Substitutions in an antibody Fv designed against chloroplast translation initiation factor IF-1

The target was chloroplastic translation initiation factor IF-1 from Magnoliopsida: MKEQKWIHEGLITESLPNGMFRVRLDNENMILGYVSGRIRRSFIRILPGDRVKIEVSRYDSTKGRIIYRIRNKDSNN

The starting Fv, with VH and VL each numbered sequentially, was: VH: EVQLQQSGAELVKPGASVKLSCTASGFTLTDDQIHWVKQRPEQGLEWIGRIVYDDGDTRYDPKFQGKATITADTSSNSAYLQVSSLTSEDTAVYYCARTGGNTPTMDYWGQGTSVTVSS VL: DIQMTQTTSSLSASLGDRVTISCRASQDVSRYLNWYQQKPDGTVKLLIYYANKLFSGVPSRFSGSGSGTDYSLTISNLEQEDVATYFCQQTYSRQRTFGGGTKLEIK

All structures and binding effects described here were computed, not measured.

The VH T99→Y variant was predicted to be a weaker binder than the starting sequence. The threonine, in CDR-H3, had no consistent contact with the target, and with tyrosine in its place the complex could not be modelled confidently. No lost contact explained this, though the bulky ring may have disturbed the loop. The starting sequence remained the parent.

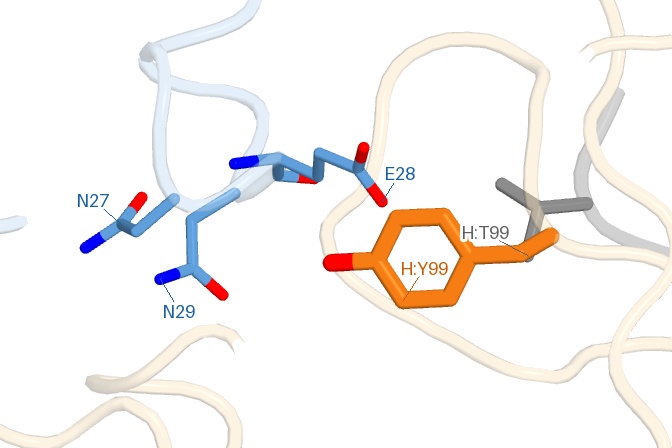
VH T99→Y is overlaid on the earlier pose, with the old side chain in gray, the new one in orange and target N27, E28 and N29 in blue. Throughout, dashed lines are the polar contacts of just the one model drawn; a bond that most other predictions lack is treated as absent in the text.

For VL S30→E, the predicted outcome was a gain of affinity. The CDR-L1 serine lay against target W6 and made a backbone hydrogen bond to target S61. Glutamate kept both contacts and added a hydrogen bond to target H8, which probably helped, since a carboxylate is a good acceptor for a histidine NH. This design became the parent sequence.

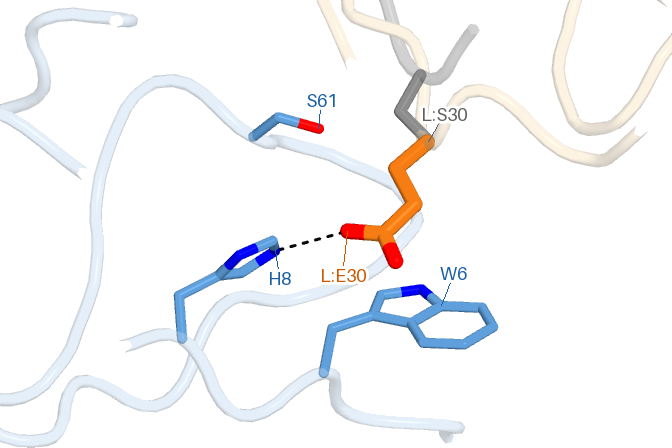
VL S30→E is shown with target W6, H8 and S61.

With VL R96→Q, the modelled interface was likely far worse than that of the parent sequence. The CDR-L3 arginine had hydrogen-bonded to the backbone of target N27, whereas the glutamine variant found no reliable placement. Glutamine can also donate hydrogen bonds, so arginine's reach or charge may have mattered. The substitution was dropped.

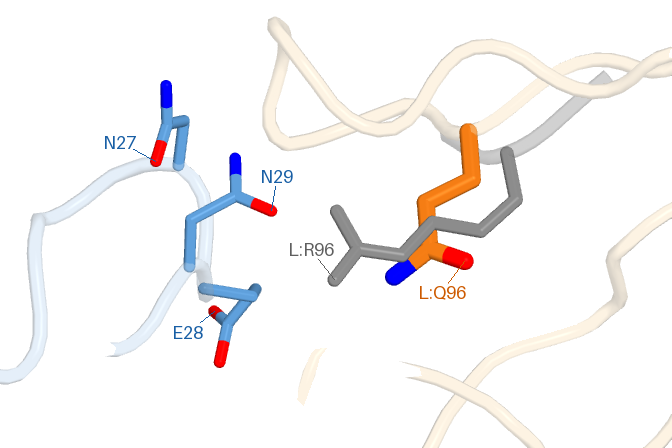
VL R96→Q is shown with target N27, E28 and N29.

The VH R50→Y/VH T103→Y/VL Y50→F variant was predicted to bind far more weakly than the parent sequence and was discarded. VH R50, in CDR-H2, had formed a salt bridge with target E28, while VH T103 only grazed target M30. VL Y50, in CDR-L2, had rested on target N29 and T62 and hydrogen-bonded to the M30 backbone. The variant's binding geometry was uncertain. Removing the charge, removing the hydroxyl or adding bulk to CDR-H3 could each have contributed.

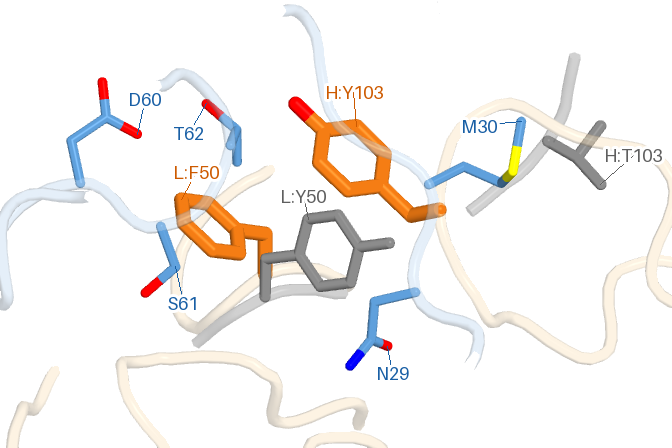
VL Y50→F and VH T103→Y are overlaid on the earlier pose near target N29, M30 and T62.

For VL Y32→S/VL Y50→L/VL R94→K, the predicted outcome was a large loss of affinity. VL Y32, in CDR-L1, had lain against target N29 and S61 and hydrogen-bonded to the S61 backbone, while VL R94, in CDR-L3, touched target D26 and N27. No dependable model of the new complex emerged. Losing both tyrosines around target N29 was a plausible cause, although the lysine's effect could not be separated. The parent sequence stayed as it was.

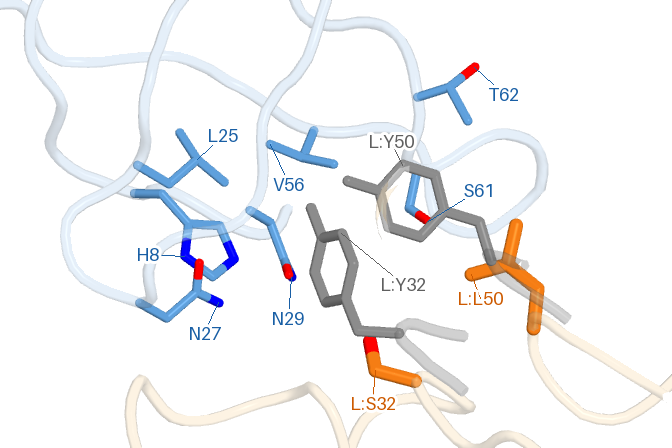
VL Y32→S and VL Y50→L are shown with target residues including N29, S61 and T62.

With VH Q33→F, the modelled interface was likely better than that of the parent sequence. The CDR-H1 glutamine had only brushed target E28, whereas phenylalanine packed against both R24 and E28 of the target. Charged side chains have hydrocarbon stems, and these probably gave the ring a surface to cover. The substitution was carried forward.

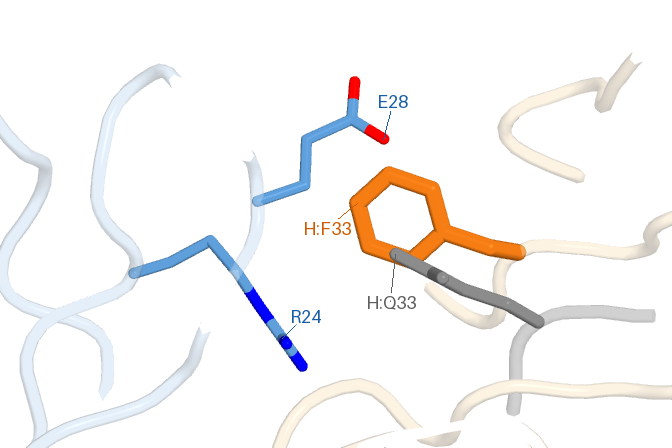
VH Q33→F is shown with target R24 and E28.

The VH R50→Q/VH N102→D variant was predicted to be a much weaker binder than the parent sequence and was not kept. It gave up the salt bridge to target E28 and put a charge on a CDR-H3 residue that had leaned on target R22. The new complex could not be placed with confidence. Both designs lacking VH R50 had now fared very poorly, which implicated the salt bridge without isolating it.

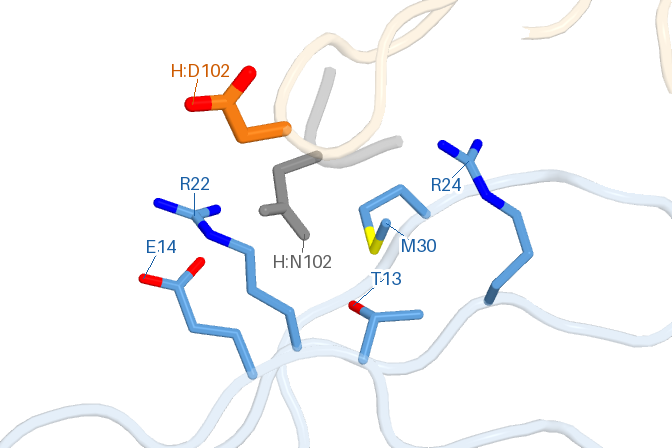
VH N102→D is overlaid on the earlier pose near target T13, E14, R22 and R24.

For VH D31→N/VH V52→Y/VH N102→D/VL R94→I, the predicted outcome was a gain of affinity. VH position 31 made no lasting contact in either form, while VH Y52, in CDR-H2, formed a hydrogen bond to target R24 that valine could not. VH D102 still lay against target R22, and VL I94 kept contact with target N27 and E28 but not D26. No single substitution could be credited, and all four entered the parent sequence. The presence of VH D102 here suggested that VH R50→Q had caused the preceding loss.

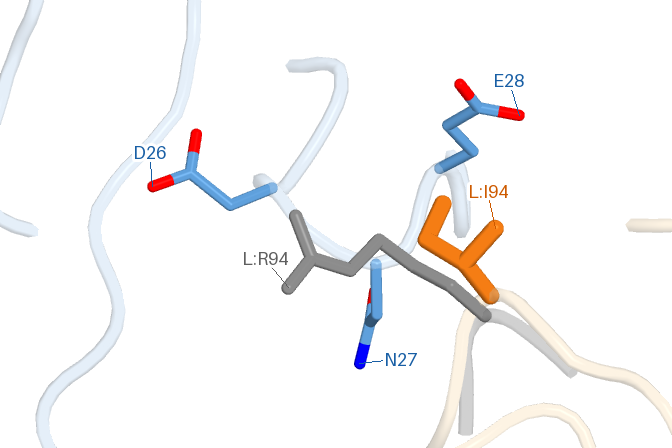
VL R94→I is shown with target D26, N27 and E28.

With VH T105→A/VL K53→R, the modelled interface was likely worse than that of the parent sequence, and neither substitution was kept. VH position 105, in CDR-H3, had no stable contact before or after. In CDR-L2, arginine preserved the lysine's salt bridge to target D60 and its packing on target T62, and added a hydrogen bond to T62. Elsewhere, VH D102 traded packing for a salt bridge with target R22, and VL I94 lost touch with target N27. These mixed changes did not clearly explain the result.

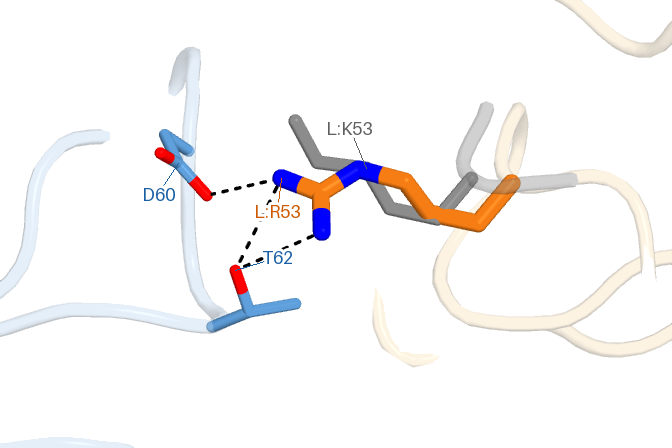
VL K53→R is shown with target D60 and T62.

The VH D55→E variant was predicted to bind about as well as the parent sequence. Neither acid at this CDR-H2 position engaged the target consistently, so an extra methylene presumably had little to affect. Aspartate was retained.

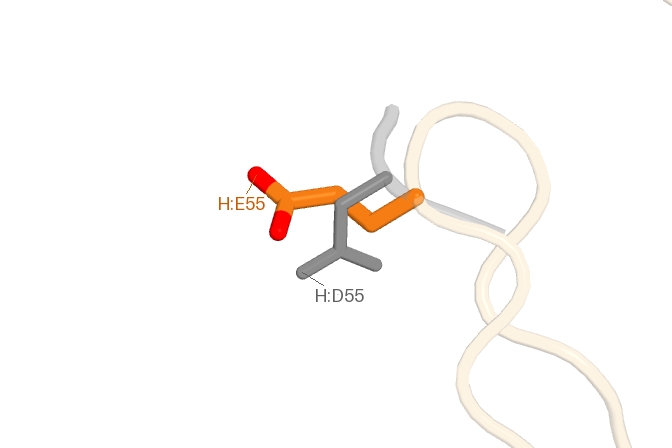
VH D55→E is shown with no target residue close enough to be drawn.

For VL E30→D/VL I94→R, the predicted outcome was a loss of affinity. The shorter aspartate still reached target W6 and H8, but the backbone hydrogen bond to target S61 disappeared. The restored arginine kept the packing on target N27 and E28 and added a hydrogen bond to the D26 backbone. Glutamate's length may have let CDR-L1 engage H8 and S61 together, although either substitution could have been responsible. Both were dropped.

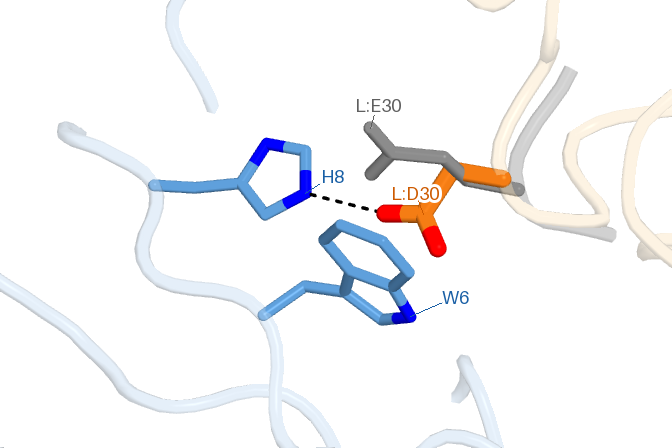
VL E30→D is shown with target W6 and H8.

With VH Y52→Q, the modelled interface was likely about equal to that of the parent sequence. The tyrosine's hydrogen bond to target R24 gave way to a glancing contact, which suggested that the bond had been worth little. Hydrogen bonds often bring small net benefit because water can satisfy the same groups. Tyrosine stayed in the parent sequence.

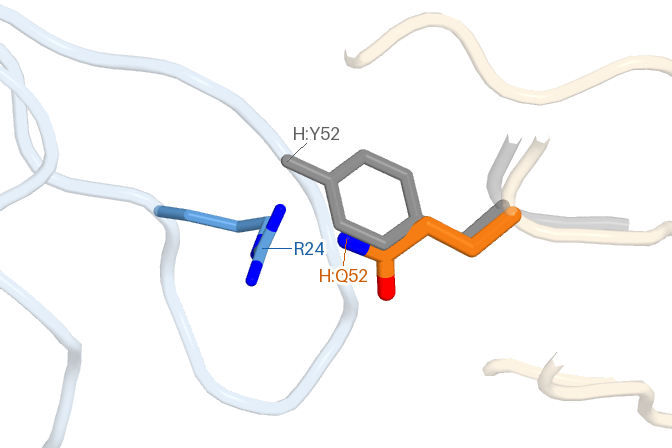
VH Y52→Q is shown with target R24.

The VL R96→Y variant was predicted to be a weaker binder than the parent sequence. Tyrosine hydrogen-bonded to the backbone of target N27 as arginine had, so that bond alone did not explain the preference. Together with the glutamine result, this pointed to arginine's shape or its positive charge near target E28. Arginine was retained.

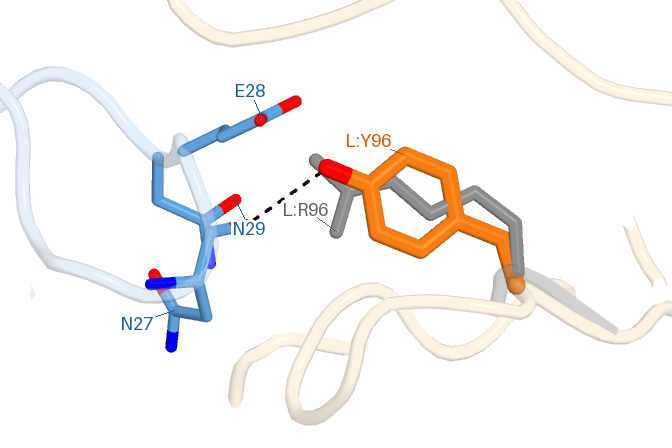
VL R96→Y is shown with target N27, E28 and N29.

For VH F33→Y/VH P104→S, the predicted outcome was a loss of affinity. Tyrosine stayed against target E28 but lost target R24. In CDR-H3, where proline had only skimmed target N29 and M30, serine packed on N29 and hydrogen-bonded to the M30 backbone, while VL Y50 lost its own contact with N29. The lost aromatic packing may have outweighed the new bond. The parent sequence was unchanged.

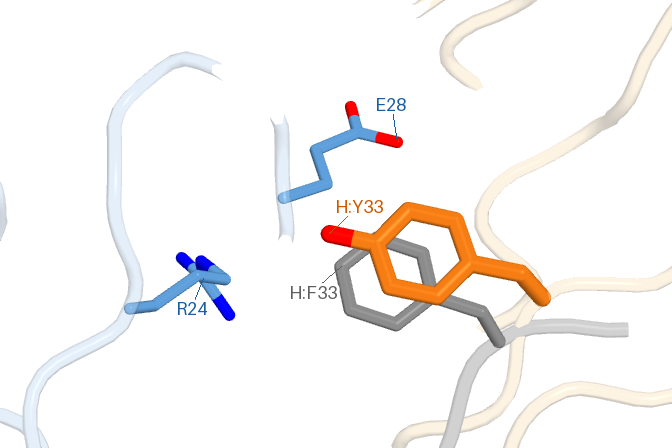
VH F33→Y is shown with target R24 and E28.

With VL R31→G/VL Y92→L, the modelled interface was likely better than that of the parent sequence. In CDR-L1, the arginine's hydrogen bond to the backbone of target R58 was lost, and glycine made only marginal contact with target S61. In CDR-L3, leucine kept the backbone hydrogen bond to target N27, a bond that needs no particular side chain. The contacts did not account for the gain, though removing a positive charge near R58 may have helped. Both substitutions were carried forward.

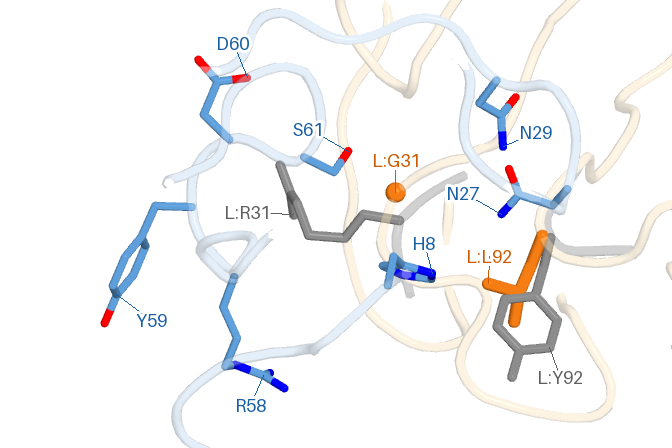
VL Y92→L and VL R31→G are shown with target residues including N27, R58 and S61.

The VH P104→A/VL F55→Q/VL I94→L variant was predicted to be a stronger binder than the parent sequence. Alanine settled against target M30, a good nonpolar partner for a methyl group, whereas this parent's proline had no persistent contact. VL position 55, in CDR-L2, had no regular contact either way, and leucine covered target N27 and E28 as isoleucine had. VH D102 gained a salt bridge with target R22 but also came near the like-charged target E14. Replacing proline may have let CDR-H3 adjust, although its effect was not isolated. All three substitutions were kept.

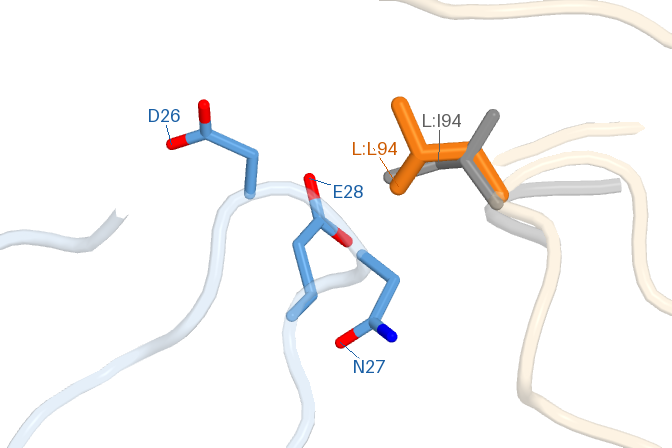
VL I94→L is shown with target D26, N27 and E28.

This last design was the best overall, with a confidently modelled interface and far better predicted binding than the start. It carried D31→N/Q33→F/V52→Y/N102→D/P104→A in VH and S30→E/R31→G/F55→Q/Y92→L/R94→L in VL.

Its sequence was: VH: EVQLQQSGAELVKPGASVKLSCTASGFTLTNDFIHWVKQRPEQGLEWIGRIYYDDGDTRYDPKFQGKATITADTSSNSAYLQVSSLTSEDTAVYYCARTGGDTATMDYWGQGTSVTVSS VL: DIQMTQTTSSLSASLGDRVTISCRASQDVEGYLNWYQQKPDGTVKLLIYYANKLQSGVPSRFSGSGSGTDYSLTISNLEQEDVATYFCQQTLSLQRTFGGGTKLEIK

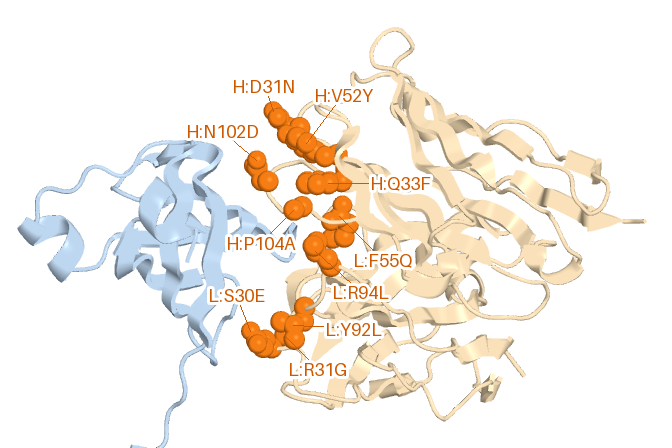
The final complex is shown with the target in pale blue, the binder in pale orange and the side chains that differ from the start as orange spheres.

Overall, the predictions favored a binder that held the target's N27 to M30 stretch and the S61 and T62 loop residues. They favored arginine at VH 50 to pair with target E28, arginine at VL 96 to reach the target N27 backbone, and tyrosines at VL 32 and VL 50 to flank target N29 and bond to nearby backbone. VL T91 and the backbone of VL 92 added hydrogen bonds to N29 and N27, respectively. The clearest gains, each from a single substitution, were glutamate at VL 30 facing target H8 and phenylalanine at VH 33 over target R24 and E28. Aspartate at VH 102, alanine at VH 104, glycine at VL 31 and aliphatic side chains at VL 92 and VL 94 were favored only as parts of combinations.

The predictions disfavored tyrosine at VH 99 and designs that replaced VH R50, VL R96 or those two VL tyrosines, although among those four residues only VL R96 was changed alone. They also gave little reason to pursue hydrogen bonds for their own sake, since several designs gained one, lost an existing contact and were predicted to bind more weakly.